# Nanobody substitutions against an AlpA family phage regulatory protein

A helical phenylalanine, in a patch rich in leucine, proline and alanine, distinguishes this site on an AlpA family phage regulatory protein from Burkholderiaceae. All structures and binding effects here are model predictions, and experiments could show otherwise.

Target sequence: MATKVAIAQPAGGASLPTPEALPADGFTRWSGLKAFVPFSRETLRKRELEGRFPRRVHLGSARCAAWPNREIHRWLSDPAGYRAPEAA

Starting nanobody: QVQLVESGGGLVQAGGSLRLSCAASGFVSGGYLVYWYRQAPGKEREWVAAINVGTGNRRYADSVKGRFTISRDNAKNTVYLQMNSLKPEDTAVYYCNVLVEDSEGTIYAYWGQGTQVTVSA

The predicted pose of the binder on its target:
């Protein structure tokens, strides 16, 4: 035990950031989505085009992209096996 | 209350190895997902490896495949990232990210504070 840095945050009092929440329904924009995906926005775009990530939708304008939460949940449950249904 | 403790970072010469740990406490019943990300100065956070603790399925970014191994110690609720054959481009702050689902289907993302890995030439 050489330092006191870790001692200042007991396990019960450890200060994690407030967790990001992803409800089962609704839509999530990139600013909220990045807490839940393991890759960059550029990689997300590539996977989306391949049908390996949920397809974005545009809310109100072409610049207002968001992803359906139900599809994000399906992807999170099995990222390797996920296939976007809209790709058909 | 999920609490995350990351450890195992440090300074190592190229070709060396480190093992990062992500210890989760609190509610962890059922399956959950653990990701390792890294962020080098001035760059976006990038994904490194993932494990679905319930199924045991593992995935790796192409840049680390064959060099890094993600694993879990069932007895300790701890996920490890074994990093071998380290390169200077692996230098970054490494974060673990734990995803848990509540009974109503809401998924919560928890992030550790990060642990620095520095690989000198």
């Amino acid at each position: 035990m050489a330092t006191k840095v870790a001692i200042a945050q007991p396990a019960g009092g450890a200060s994690l950031p407030t967790p990001e929440a992803l409800p089962a329904d609704g839509f999530t924009r990139w600013s909220g989505l990045k807490a839940f995906v393991p890759f960059s926005r550029e990689t997300l775009r590539k996977r989306e085009l391949e049908g390996r990530f949920p397809r974005r939708v545009h809310l109100g304008s072409a610049r207002c992209a968001a992803w359906p939460n139900r599809e994000i949940h399906r992807w999170l449950s099995d990222p390797a096996g996920y296939r976007a249904p809209e790709a058909a | 209350q999920v609490q995350l403790v990351e450890s195992g970072g440090g300074l190592v010469q190229a070709g060396g190895s480190l093992r990062l740990s992500c210890a989760a406490s609190g509610f962890v019943s059922g399956g959950y997902l653990v990701y390792w990300y890294r962020q080098a100065p001035g760059k976006e956070r990038e994904w490194v490896a993932a494990i679905n603790v319930g199924t045991g399925n593992r995935r790796y970014a192409d840049s680390v495949k064959g060099r890094f191994t993600i694993s879990r110690d069932n007895a300790k609720n701890t996920v490890y990232l074994q990093m071998n054959s380290l390169k200077p481009e692996d230098t970054a702050v490494y974060y673990c990210n734990v995803l848990v689902e509540d009974s109503e289907g809401t998924i919560y993302a928890y992030w550790g504070q990060g642990t620095q890995v520095t690989v000198s030439a």

Numbering is sequential along each chain, and substituted positions are always the nanobody's. The starting design, which the model cannot place with confidence, is the current lead until a candidate surpasses it.

## R to V at position 59, Y to L at position 110

Neither residue, in CDR2 and CDR3 respectively, has established contacts. The candidate is predicted to bind worse and is dropped. Its placement is also uncertain, leaving the cause unknown.

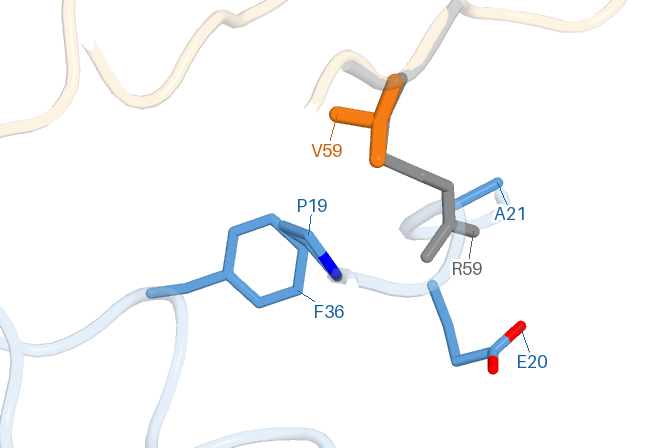
R to V at position 59 near target P19, E20, A21 and F36, with old side chains gray, new ones orange and target residues blue. Dashes in these pictures mark polar contacts in a single prediction; some don't hold up in repeat predictions, and the text doesn't count them.

## Y to H at position 108, Y to F at position 110

Both CDR3 tyrosines lack known partners. By the model, this candidate is less likely to bind, so it is set aside. No reliable pose emerges to explain why.

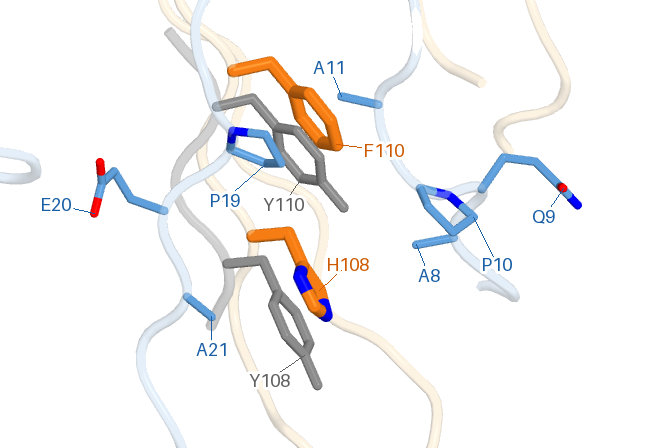
Y to H at position 108 and Y to F at position 110, with target A8 to A11 and P19 to A21.

## A to S at position 109, Y to F at position 110

CDR3 gains one hydroxyl and loses another, at positions without known contacts. The pair is predicted to be tolerated, with no gain, and the current lead stays. Placement remains unresolved.

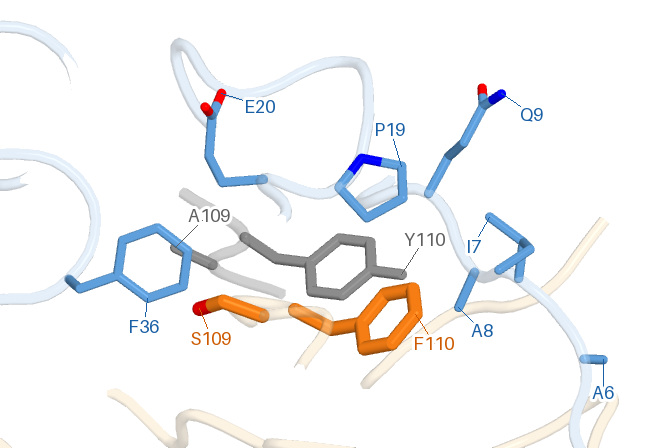
A to S at position 109 and Y to F at position 110, near target P19, E20 and F36.

## Y to L at position 32, E to I at position 101

Aliphatic side chains replace a CDR1 ring and a CDR3 charge, neither with known partners. Predicted to bind better, this candidate becomes the current lead. A pose now emerges, with CDR3 hydrogen-bonded to the target's strand backbone at E20 and L22. Neither new residue touches the target steadily, so the benefit may come through loop shape.

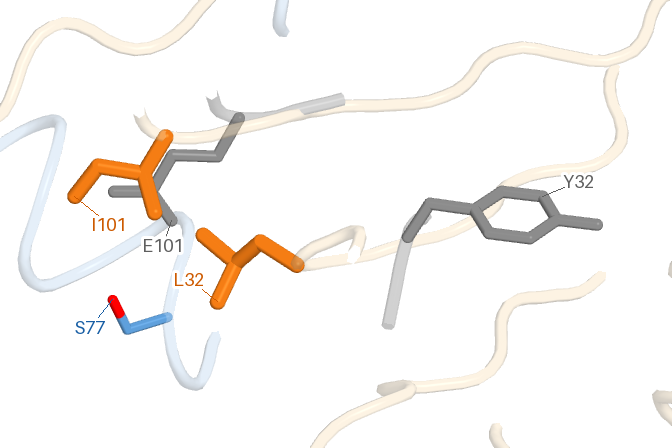
Y to L at position 32 and E to I at position 101, with target S77.

## Y to L at position 35, I to L at position 107

Nanobody Y35, in CDR1, grazes target L76 and P79. Its I107 bonds backbone to backbone with target L22 and rests against F36, H73 and L76. The substitutions are predicted to be severely damaging and are discarded. The pose becomes unreliable, perhaps through the lost ring or the altered branching.

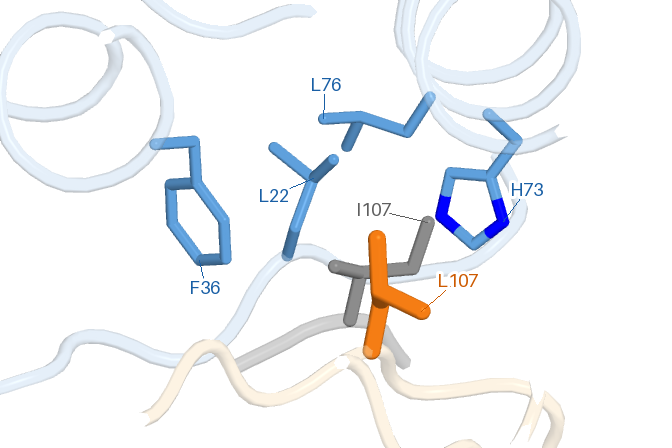
I to L at position 107 among target L22, F36, H73 and L76.

## E to S at position 104, A to S at position 109

Nanobody E104 brushes target A24, while A109 has a backbone bond to target E20 and lies against F36. Predicted affinity is about unchanged, and the current lead holds. In a shifted pose, both serines keep those contacts except the E20 bond.

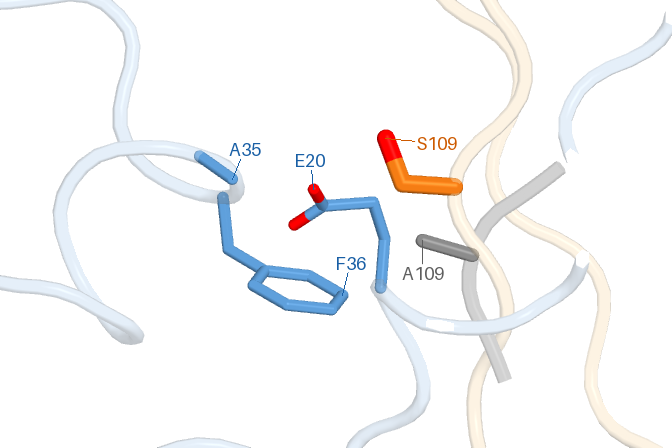
A to S at position 109 beside target E20, A35 and F36.

## N to K at position 52, A to L at position 109

Nanobody N52, in CDR2, skims target S77, and A109 meets target E20 and F36. Both substitutions together are predicted to be tolerated but are not kept. The contacts persist, suggesting that this pose has room for longer side chains without rewarding them.

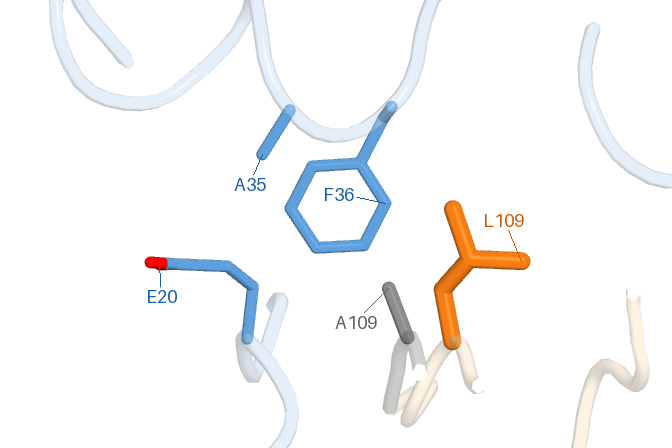
A to L at position 109 beside target E20, A35 and F36.

## L to I at position 99, I to A at position 107

In CDR3, L99 leans on target L76, and I107 contacts target L22, F36, H73 and L76. This candidate is expected to enhance affinity and becomes the current lead. The pose moves, and nanobody I99 reaches both F36 and L76, while A107 nestles against L22 and keeps its backbone bond. The smaller residue may let isoleucine take over the hydrophobic patch, though neither change is tested alone.

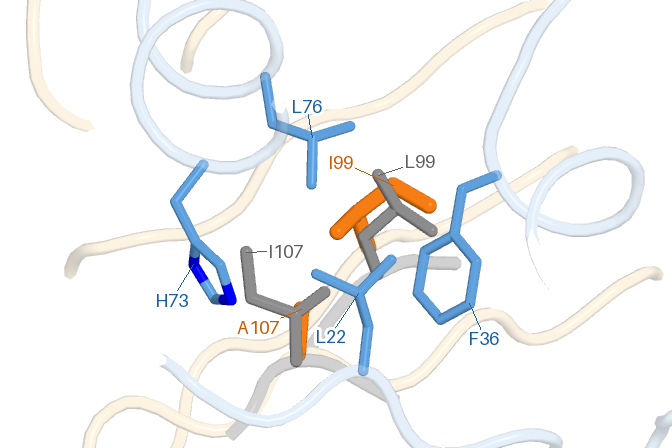
L to I at position 99 and I to A at position 107, with target L22, F36, H73 and L76.

## L to F at position 33, R to M at position 59, Y to I at position 110

These residues rest on target L76, A80 and P19, respectively. The model finds the candidate far less likely to bind, and it is dropped. It has no dependable pose. Crowding at position 33 or losing the ring against P19 could contribute.

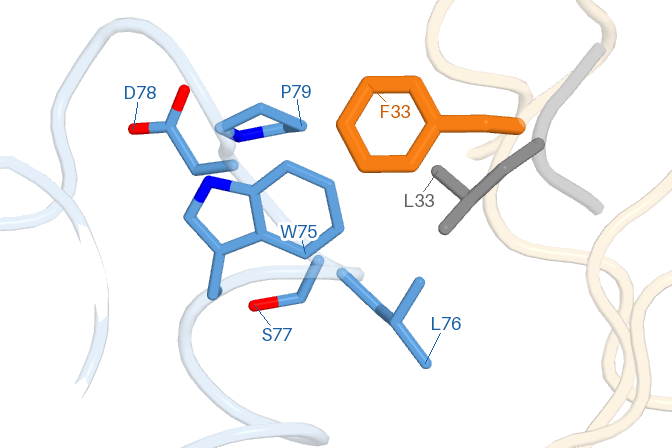
L to F at position 33, overlaid on the earlier pose beside target W75 to P79.

## L to I at position 33, T to I at position 106

Nanobody L33 contacts target L76, and T106 lies over target A21 and P23. Weaker binding is predicted, so the current lead stays. As the pose shifts, nanobody I106 adds L22, but I33 trades L76 for polar S77, plausibly a poorer partner for a hydrocarbon.

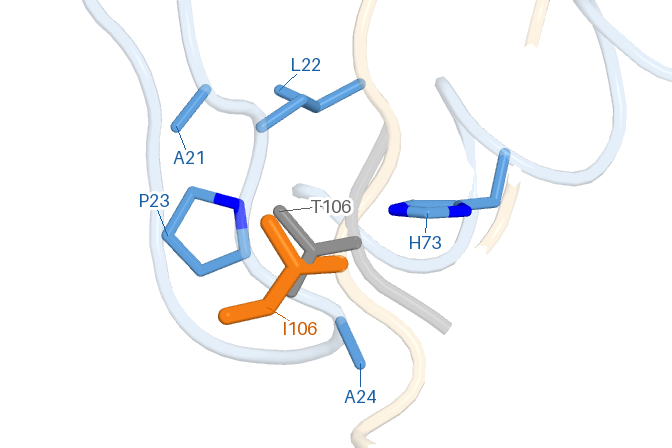
T to I at position 106 with target A21 to A24 and H73.

## L to Q at position 33, G to R at position 54

Nanobody L33 sits against target L76, while G54 in CDR2 has no lasting contact. The pair is predicted to be advantageous and enters the current lead. Nanobody Q33 hydrogen-bonds to the L76 backbone and touches P79, R54 grazes S77, and Q3 newly meets target L16. An amide may suit the exposed backbone here, although arginine could share the credit.

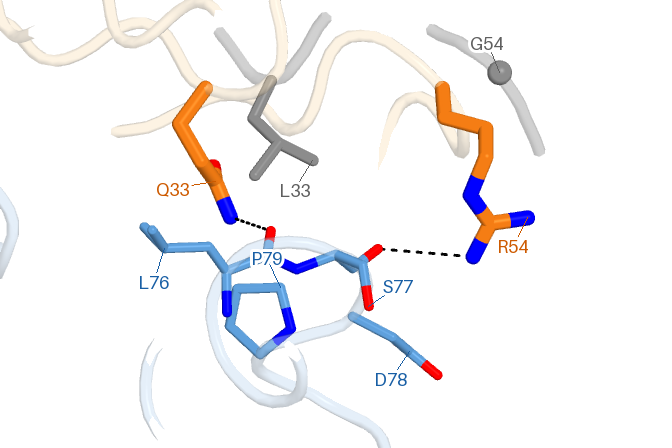
L to Q at position 33 and G to R at position 54, with target L76 to P79.

## A to E at position 107, Y to E at position 110

Nanobody A107 bonds to the target L22 backbone and now touches F36, while Y110 covers target P19. These substitutions are expected to reduce affinity sharply and are rejected. No convincing pose survives, probably because carboxylates are costly to bury against nonpolar surfaces.

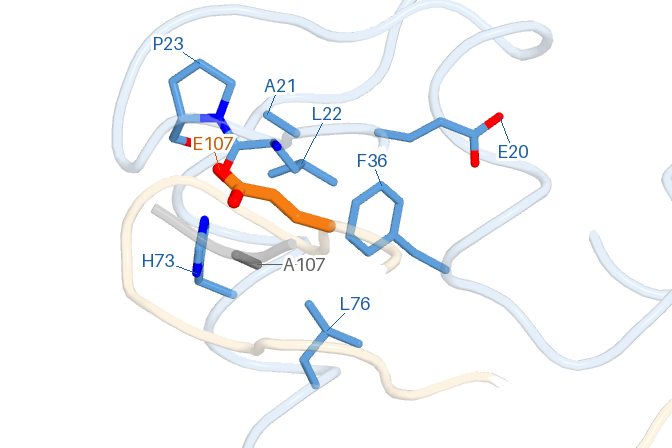
A to E at position 107, overlaid on the earlier pose near target L22, F36, H73 and L76.

## V to I at position 53, N to S at position 57

In CDR2, V53 has no steady partner and N57 only brushes target A80. The candidate is predicted to bind about equally well and is not adopted. Contacts are unchanged, as fits peripheral positions.

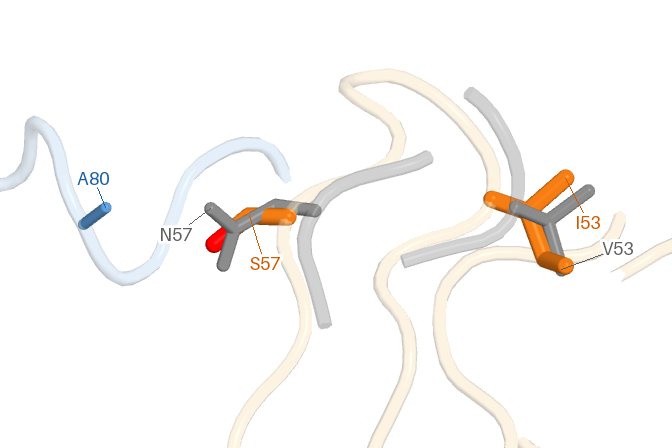
V to I at position 53 and N to S at position 57, with target A80.

## G to S at position 30, D to S at position 102, A to S at position 109

Nanobody G30 and D102 make no steady contacts. Its A109 bonds to the target E20 backbone and lies against A35 and F36. Tighter binding is predicted, and all three serines join the current lead.

The pose shifts, and only S109 of the three engages the target, keeping alanine's contacts and adding a hydrogen bond to the A35 backbone. Earlier candidates with this serine gain nothing, so any benefit may depend on the pose or the accompanying substitutions.

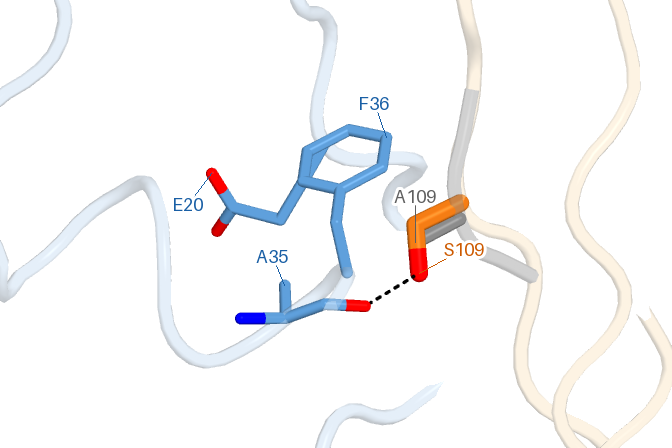
A to S at position 109 with target E20, A35 and F36.

## Y to F at position 35, R to K at position 59, Y to L at position 110

Nanobody Y35 now hydrogen-bonds to the target F36 backbone and contacts F36 and P38. Its R59 lies near target R47, a like charge, and Y110 covers target P19. The candidate is predicted to bind much worse and is discarded.

In the shifted pose, nanobody F35 retains only P38, K59 and L110 disengage, and N52 loses a bond to the target L76 backbone. The missing hydroxyl at position 35 is one likely contributor.

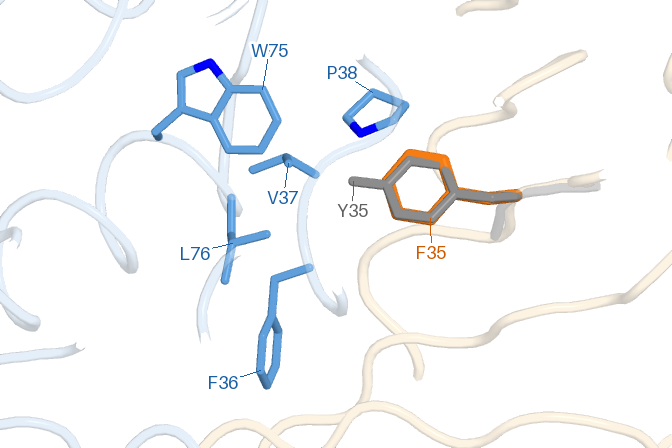
Y to F at position 35 with target F36, V37, P38, W75 and L76.

## Q to L at position 33, T to I at position 55, S to L at position 109

Nanobody Q33 rests on target P79, T55 skims D78, and S109 bonds to E20 and A35 while touching F36. A large loss of affinity is predicted, and the current lead stands.

Nanobody L109 keeps the E20 bond but loses the one to A35, L33 merely grazes L76 and S77, and I55 disengages. With the pose displaced, nanobody Y37 and N52 lose their bonds to target V37 and L76. Since leucine at position 109 is tolerated earlier, disrupted hydrogen bonding seems likelier than bulk alone.

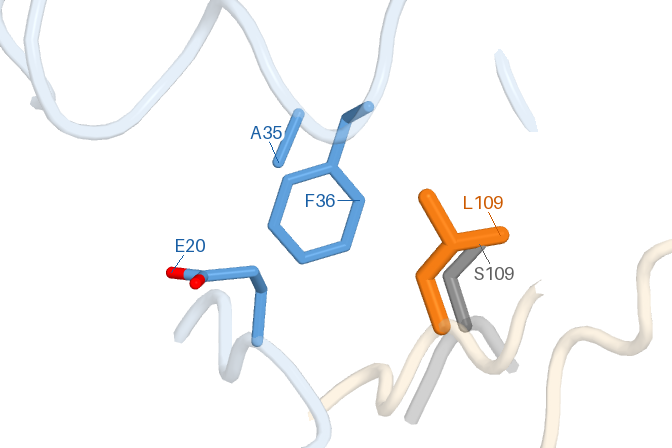
S to L at position 109 with target E20, A35 and F36.

## Y to V at position 35, A to T at position 107

Both old residues touch target F36, with Y35 also bonding to its backbone and meeting P38, and A107 bonding to L22. By the model, this candidate is much less likely to bind, and it is dropped. No reliable pose remains. Valine can supply neither tyrosine's reach nor its hydroxyl, and threonine's role cannot be separated.

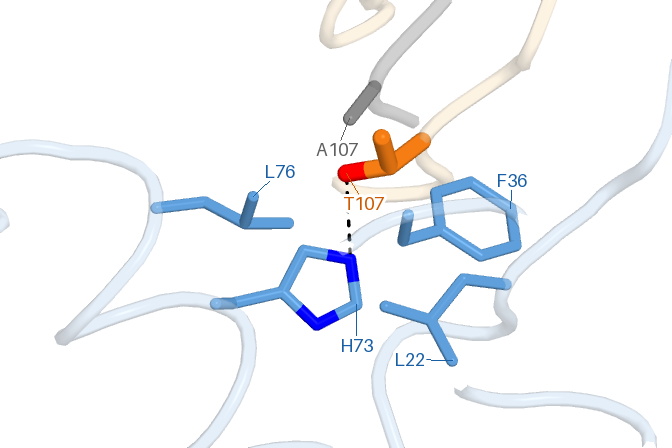
A to T at position 107 among target L22, F36, H73 and L76.

## What this target wants from a binder

The best design is the lead that gains serines at positions 30, 102 and 109. It is predicted to bind far better than the start, with moderate confidence in its interface.

Final nanobody: QVQLVESGGGLVQAGGSLRLSCAASGFVSSGLQVYWYRQAPGKEREWVAAINVRTGNRRYADSVKGRFTISRDNAKNTVYLQMNSLKPEDTAVYYCNVIVISSEGTAYSYWGQGTQVTVSA

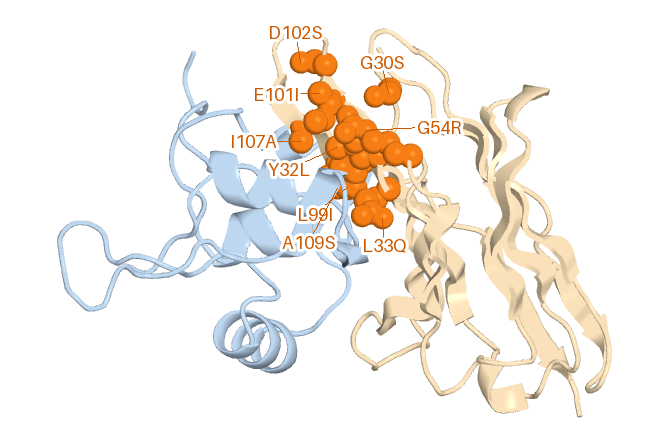
The final complex, with the target pale blue, the nanobody pale orange and substituted side chains as orange spheres.

The predictions favor a CDR3 that pairs with the target strand, through backbone bonds from position 107 to L22 and from 109 to E20. Around target F36, they favor hydrophobic I99, small A107 and an S109 that also bonds to A35. Nanobody T106, Y108 and Y110 cover target P23, A21 and P19.

They also favor polar groups that reach the target's backbone: nanobody Y35 to F36, framework Y37 to V37, and N52 to L76. Nanobody Q33 and framework W47 rest on target P79 and P38.

The predictions argue against replacing Y35, a nonaromatic residue at position 110, charge at 107, and trading polar residues at 33 and 109 for leucine together. These substitutions are all tested in combinations, so individual blame remains an inference.